The target is a ferredoxin family protein.

Target sequence: MAKINKKFKLFIDEELCKGCNICVELCNLHVFDISPKINNKGYYIPVPERIEDCNGCQICELSCPELSLILEEIRL
Starting nanobody: EVQLVESGGGLVQAGESLRLSCAASGSIADALLAGWYRQPPGKQREGVAAIRSSGLIMYAESVKGRFAISKANAKNTVYLQMNSLRPEDTAVYYCKVLRNYRGYWGQGTQVTVSS

This is the structural model for those sequences.
Amino acid sequence: MAKINKKFKLFIDEELCKGCNICVELCNLHVFDISPKINNKGYYIPVPERIEDCNGCQICELSCPELSLILEEIRL
Amino acid sequence: EVQLVESGGGLVQAGESLRLSCAASGSIADALLAGWYRQPPGKQREGVAAIRSSGLIMYAESVKGRFAISKANAKNTVYLQMNSLRPEDTAVYYCKVLRNYRGYWGQGTQVTVSS
């Protein structure tokens, strides 16, 4: 079932992310996969594979200690 | 294409204040993010403070209560007021703007805090 009223996009700056997975653990809607991707500095970074399930709570963005994660609401 | 130039860095003693400025070559009013990041000696770049187009402001835990980010859209400038500076705040400070899904960085300004 699609939640048509609001959609979101997540930006993760891979050069800043250090793979702590705080965002993965705190997301109640399980938007993130534990990272299959390794960045240039050897960190495994999360991927927002299920962004369509995001409700816009911003907990992931507000909790990122590297300030590397940005949640954008997309207007349709 | 946005060019960013930081200024206001320098050598200060612990407990003193500095104000950093980041002048952008174009409008930052619609930038998704404008923020400050720093690279301490021998360490990787880390987040300091960011302001979203929505007005949401985020700080690294180590600077909360001491640093204040702001922006002046009419001047295309982002500021970082740094109070109660500590030796561990010593770093090159970089301005970042995320606009049109692209991240732009300045060249950095050195801040050195002596004990």

The structures and the verdicts on binding below are all computed predictions, with no laboratory affinity measurements behind them.

Round 1: Y59W, L98R and Y101K

Take the starting nanobody as the first reference. What happens if Y59 in CDR2 becomes W while, in CDR3, L98 becomes R and Y101 becomes K?

The triple swap is predicted to be severely damaging, so the reference stays. In the reference, L98 packs on the target's F11, and Y101 lies against the target's K9, F11 and E72; Y59 only grazes L67. The variant has no dependable modelled pose, so its new contacts are unknown. One likely problem is charge: R98 would face a greasy patch, and K101 would sit near another lysine.

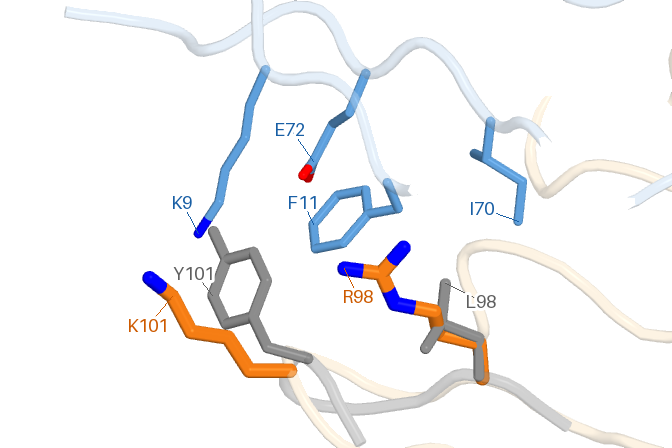
Close-up of L98R and Y101K laid onto the earlier design's pose, near target residues K9, F11, I70 and E72, with the old side chains gray, the new ones orange and the target's residues blue. The close-ups each come from a single predicted structure, whose polar contacts are dashed; the text follows the consensus of the predictions, so the two can differ.

Round 2: L32F

L32 sits in CDR1. Does a larger, aromatic side chain do better there?

No: F32 comes out behind in the prediction, and L32 is kept. L32 packs on the target's F11, I70 and E72, whereas F32 keeps F11 and E72 but loses I70. The binder's R52 gains a salt bridge with E72, yet the verdict is still unfavorable. Perhaps the bulkier ring simply fits this patch less well.

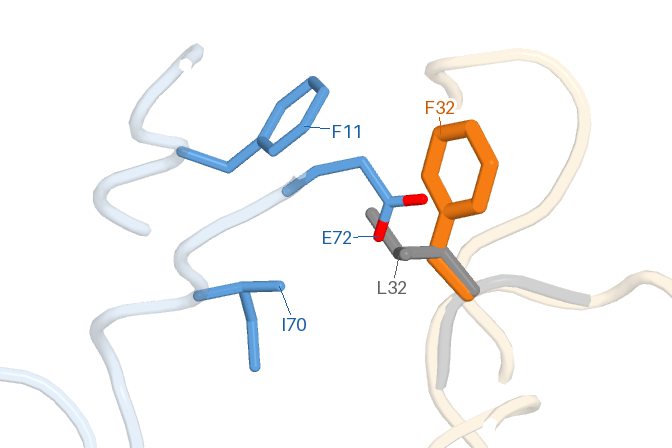
Close-up of L32F with target residues F11, I70 and E72.

Round 3: R52H and L98I

What if R52 in CDR2 becomes H, and L98 in CDR3 becomes I?

This pair is expected to be a weaker binder, and the reference is unchanged. R52 forms a salt bridge with the target's E61, packs on I70 and hydrogen-bonds to the backbone of L71; H52 keeps only that last bond. I98 holds F11 and adds I70, but Y101 loses K9 and F11. New contacts from S54 to Q58 and M58 to L67 do not rescue the prediction. Losing the charge pairing with E61 is a plausible cause, though the two swaps cannot be separated.

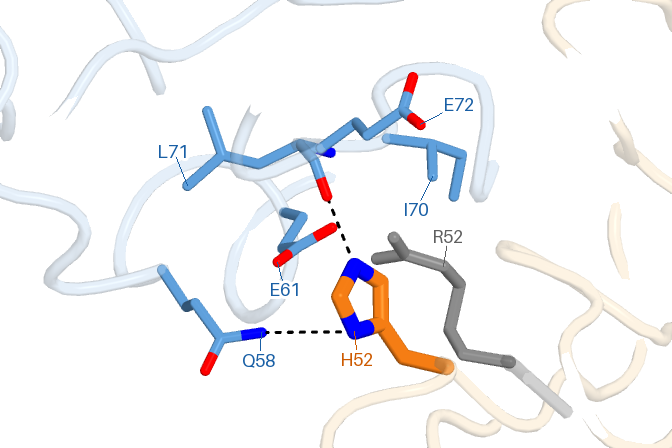
Close-up of R52H with target residues Q58, E61, I70, L71 and E72.

Round 4: L33R and I57P

Can an arginine at position 33, in CDR1, earn its place when I57 in CDR2 also becomes P?

The pair is predicted to diminish binding, so neither swap is carried forward. L33 packs only on the target's I70. R33 keeps that contact and adds a salt bridge with E61 and hydrogen bonds to the backbones of L67 and L69, while K96 gains a salt bridge with E15. Against this, L32 loses F11, Y37 loses its packing on L67, and R45 loses L16. The polar gains may not repay the lost greasy packing. Position 57 has no steady target contact before or after.

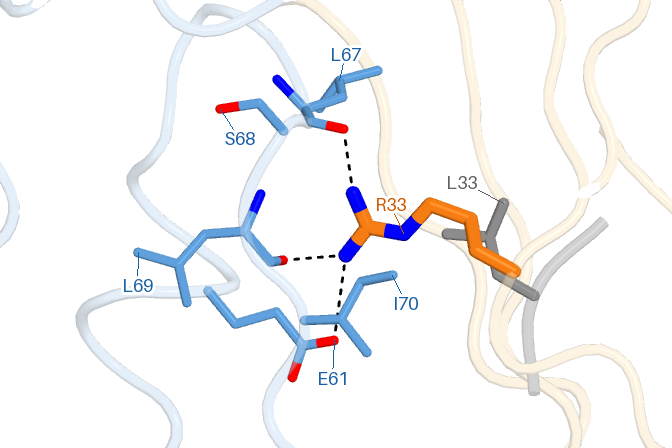
Close-up of L33R with target residues E61, L67, S68, L69 and I70.

Round 5: Y101Q

Does Y101 in CDR3 need its aromatic ring?

Apparently not: Q101 is predicted to be tolerated, about level with the reference, which stays. Y101 packs on the target's K9, F11 and E72. Q101 hydrogen-bonds to K9 and still packs on F11, while L98 picks up I70. A polar side chain that can bond with K9 seems able to stand in for the ring.

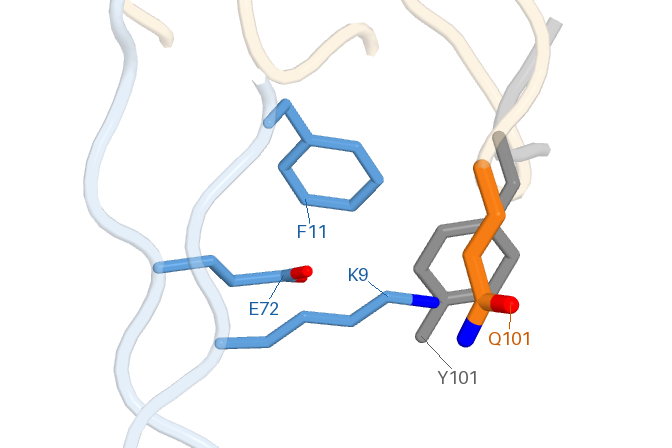
Close-up of Y101Q with target residues K9, F11 and E72.

Round 6: A50G, L56I and Y101L

Now try three swaps together: A50G and L56I in CDR2, and Y101L in CDR3. Is a greasy side chain as acceptable as Q at position 101?

The combination is expected to be a much weaker binder, and the reference holds. A50 only brushes the target's L67, L56 packs on L62, and Y101 touches K9, F11 and E72. What replaces these contacts is unclear, because the model settles on no reliable pose. L101 offers nothing polar to K9 or E72, which may contribute, but the blame cannot be divided among the three.

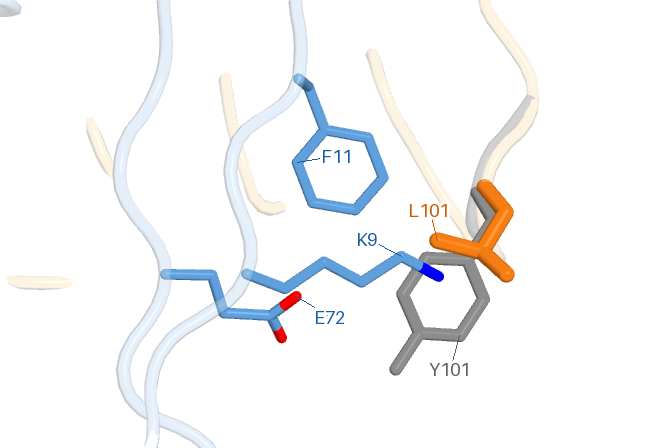
Close-up of Y101L laid onto the earlier design's pose, with target residues K9, F11 and E72.

Round 7: L32I, Y59K and Y101N

What about L32I in CDR1, Y59K in CDR2 and Y101N in CDR3, all at once?

Together they are predicted to boost binding, and all three enter the new reference. I32 keeps the target's F11 and E72 but gives up I70. N101 hydrogen-bonds to K9 and packs on F11, much as Q101 did, and R52 adds a salt bridge with E72. K59, like Y59, barely meets L67. The added polar and charged contacts may help, but no single swap can claim the gain.

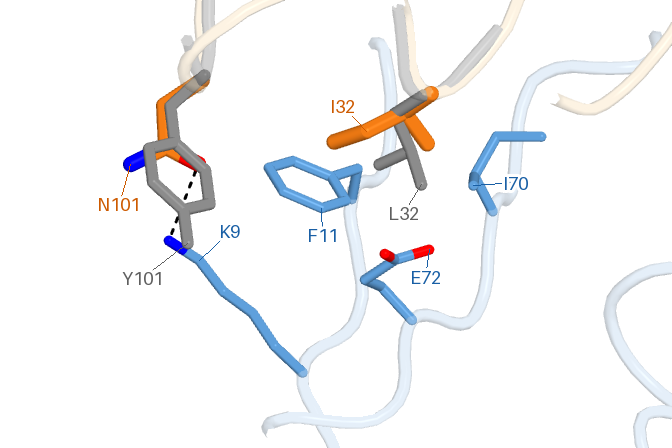
Close-up of L32I and Y101N with target residues K9, F11, I70 and E72.

Round 8: K96S

How much rests on K96 in CDR3?

A great deal, it seems: this lone swap is predicted to be severely damaging, and K96 stays. K96 makes a salt bridge with the target's D13. Serine is short and uncharged, so it cannot replace that pairing, the likeliest reason for the drop. The variant's own pose is not modelled reliably.

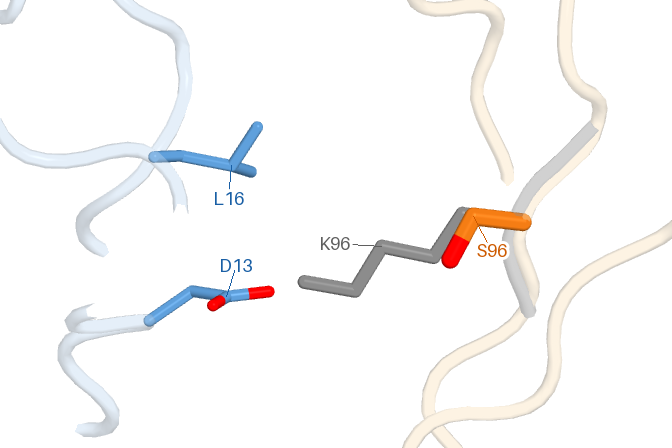
Close-up of K96S laid onto the earlier design's pose, with target residues D13 and L16.

Round 9: R52S, L56G and L98Y

What if R52 and L56 in CDR2 shrink to S and G, while L98 in CDR3 becomes Y?

The triple swap falls far behind in the prediction, leaving the reference in place. R52 has salt bridges with the target's E61 and E72, packing on I70 and a hydrogen bond to the backbone of L71. L56 packs on L62, and L98 on F11 and I70. No trustworthy pose shows what survives. S52 has no charge to offer the two glutamates, which may be part of the trouble, though the swaps remain entangled.

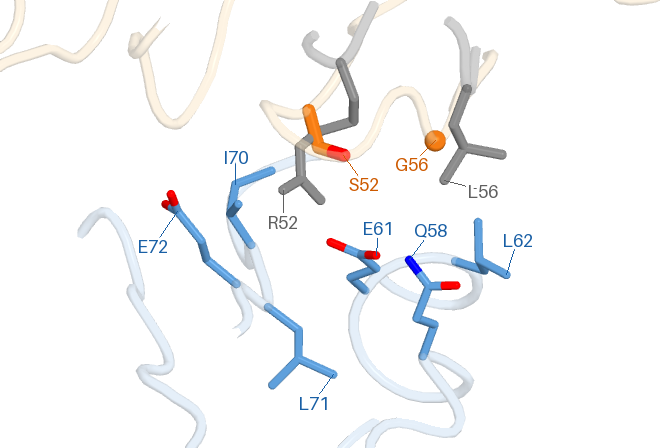
Close-up of R52S and L56G with target residues Q58, E61, L62, I70, L71 and E72.

Round 10: I32L

Does returning position 32, in CDR1, to L change anything in the current reference?

Hardly: the swap is predicted to be neutral, and I32 remains. L32 regains packing on the target's I70 alongside F11 and E72, but R52 loses its salt bridge with E72. The two changes may roughly cancel.

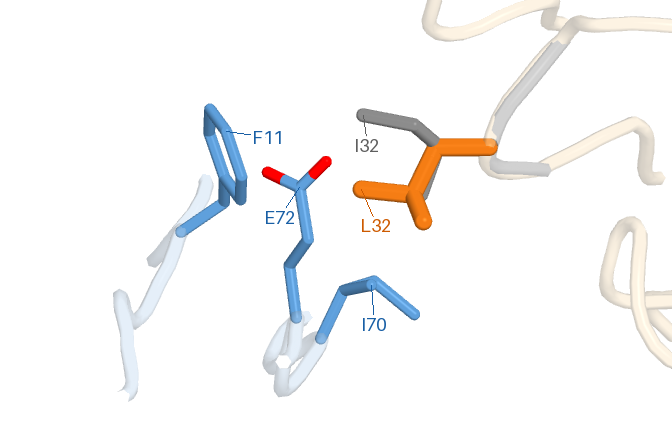
Close-up of I32L with target residues F11, I70 and E72.

Round 11: R52K and N101D

Can K replace R52 in CDR2 while D replaces N101 in CDR3?

The pair comes out ahead in the prediction, and both swaps join the reference. K52 keeps the salt bridge with the target's E61 and the hydrogen bond to the backbone of L71, but gives up E72 and I70. D101 turns the hydrogen bond with K9 into a salt bridge and still packs on F11, despite sitting near the like-charged E72. Opposite charges at D101 and K9 may explain the gain, but the swaps were not tested apart.

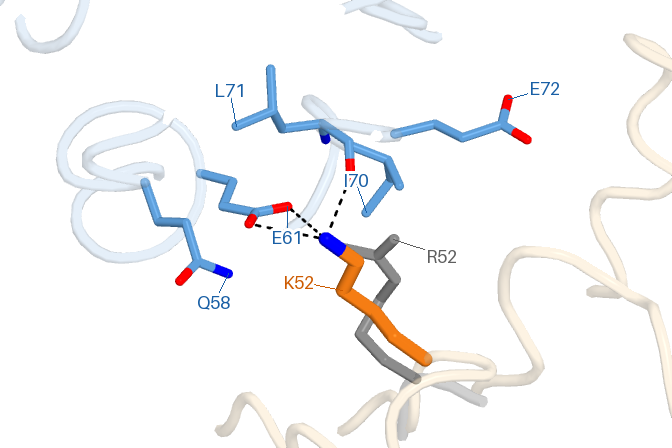
Close-up of R52K with target residues Q58, E61, I70, L71 and E72.

Round 12: I32T

Would a smaller, more polar residue serve at position 32 in CDR1?

T32 is predicted to be tolerated, with no clear change, so I32 stays. It gives up packing on the target's F11 but hydrogen-bonds to E72 while still packing on it. That polar contact may offset the lost greasy one.

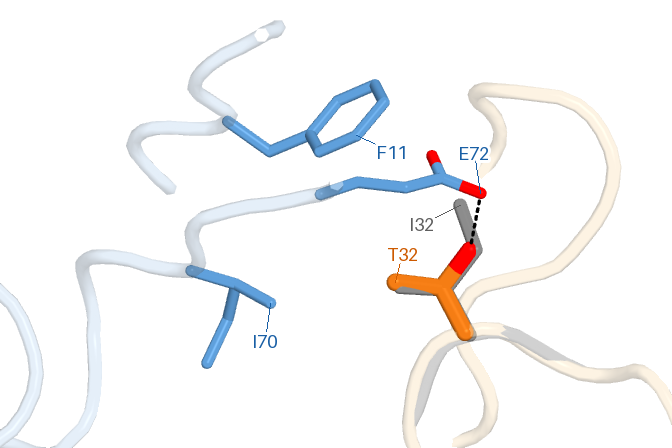
Close-up of I32T with target residues F11, I70 and E72.

Round 13: L33P, A50P and L98F

Next come two prolines, L33P in CDR1 and A50P in CDR2, with L98F in CDR3. Can the loops absorb them?

This variant is expected to be a far weaker binder, and the reference is kept. L33 packs on the target's I70, L98 on F11 and I70, and A50 merely skims L67. The replacements have no dependable pose. Proline's rigidity may disturb the loops, but F98 could matter too.

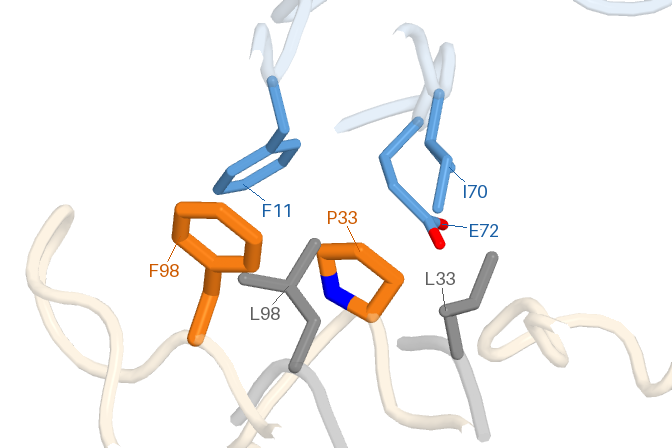
Close-up of L98F and L33P with target residues F11, I70 and E72.

Round 14: A50L and L56I

Does filling out position 50 with L help, if L56 becomes I in the same stretch of CDR2?

The pair is predicted to be damaging, and it is dropped. L50 does gain packing on the target's L67 and I70. But I56 trades its packing on L62 for a faint touch on Q58, R45 loses its backbone hydrogen bond to K18, and L98 loses I70. M58 picks up L62. The larger side chain at 50 may disturb its neighbors, although L56I could share the cost.

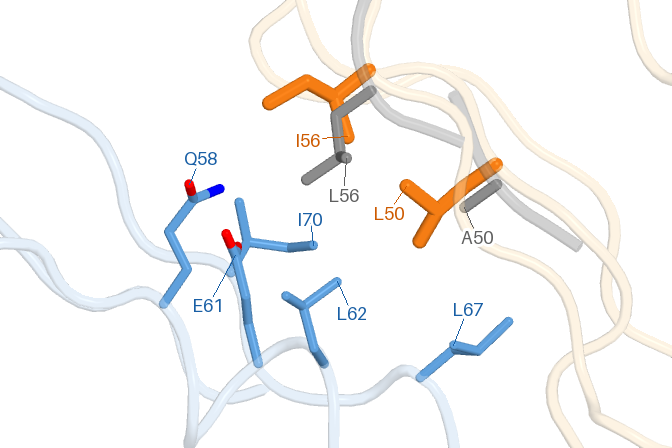
Close-up of L56I and A50L with target residues Q58, E61, L62, L67 and I70.

Round 15: I32L

Position 32 in CDR1 again: does I32L behave differently now that K52 and D101 are in the reference?

This time it is predicted to be advantageous, and L32 is carried forward. L32 adds packing on the target's I70 to the contacts with F11 and E72. Earlier, that gain came with the loss of R52's salt bridge to E72; K52 has no such bridge to lose, which may be why the balance shifts.

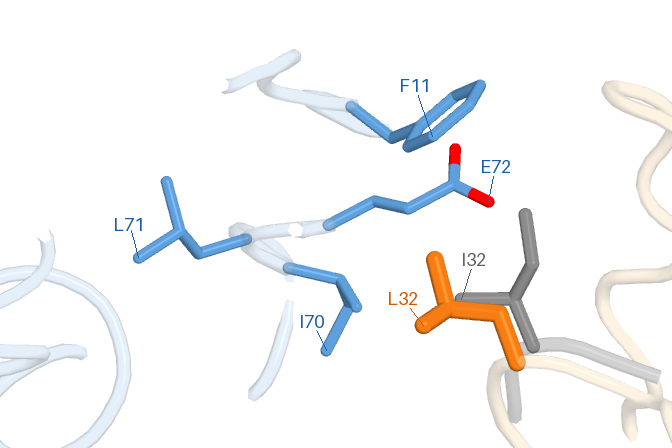
Close-up of I32L with target residues F11, I70, L71 and E72.

Round 16: K52L, L56D and L98V

What if K52 and L56 in CDR2 become L and D, and L98 in CDR3 becomes V?

The combination is predicted to diminish binding sharply, so the reference survives. L52 still packs on the target's E61 but loses the salt bridge and the hydrogen bond to L71's backbone. D56 only grazes Q58 and L62, and V98 keeps I70 but not F11. Q44 also loses K18, and M58 exchanges E61 for L62. Removing a charge at 52 and placing one at 56 both look ill-suited, but their shares are unknown.

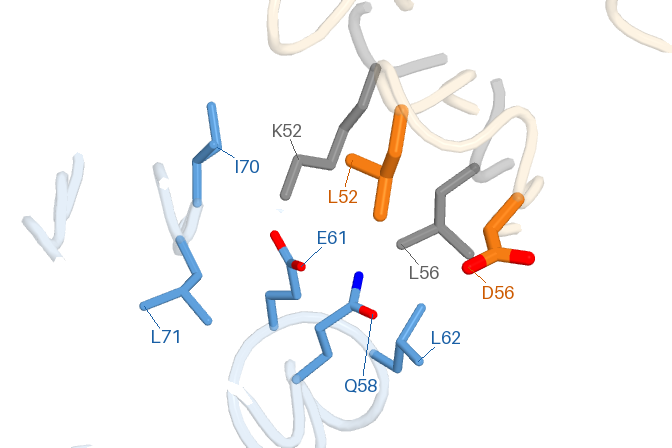
Close-up of K52L and L56D with target residues Q58, E61, L62, I70 and L71.

The best design overall is therefore the reference from round 15. It differs from the start by R52K, Y59K and Y101D, and is predicted to be a much stronger binder.

Final nanobody: EVQLVESGGGLVQAGESLRLSCAASGSIADALLAGWYRQPPGKQREGVAAIKSSGLIMKAESVKGRFAISKANAKNTVYLQMNSLRPEDTAVYYCKVLRNDRGYWGQGTQVTVSS

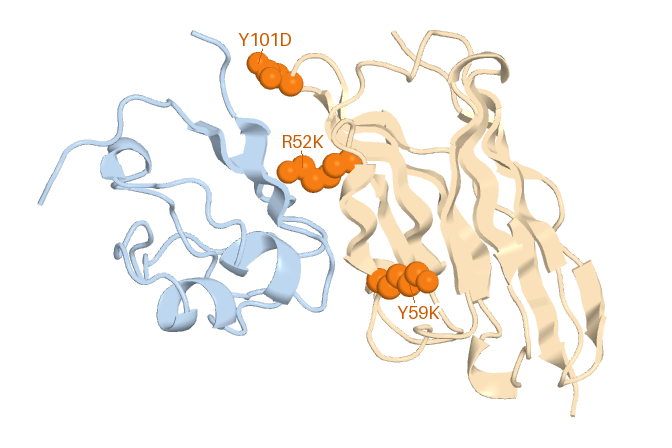
The whole final complex, with the target pale blue, the binder pale orange and the side chains that differ from the start shown as orange spheres.

What does this target want from a binder? The predictions favor greasy contacts flanked by well-matched charges. The clearest single requirement is K96, which pairs with the target's D13; losing it alone is costly. At 52, a long, positively charged side chain suits E61: R and K both appear in favored designs, while H, S and L appear only in losing combinations.

Position 101 favors a polar side chain that can reach K9. Q alone is neutral, and N and then D arrive in winning combinations, whereas K and L appear in badly losing ones. At 32, L is the best choice in the final setting, against F11 and I70; I and T are tolerated in some settings, and F is disfavored in its one test.

The predictions also favor keeping L at 33, 56 and 98, which pack on I70, on L62, and on F11 with I70. Every replacement tried there lost, though always in company, so the evidence is suggestive. The same caution applies to keeping the small A50. K59 came in with a winning set but barely touches the target, so its contacts do not explain any benefit. The framework residues Y37, R45 and W105, which all pack on L16, were never varied; leaving them alone is the cautious choice.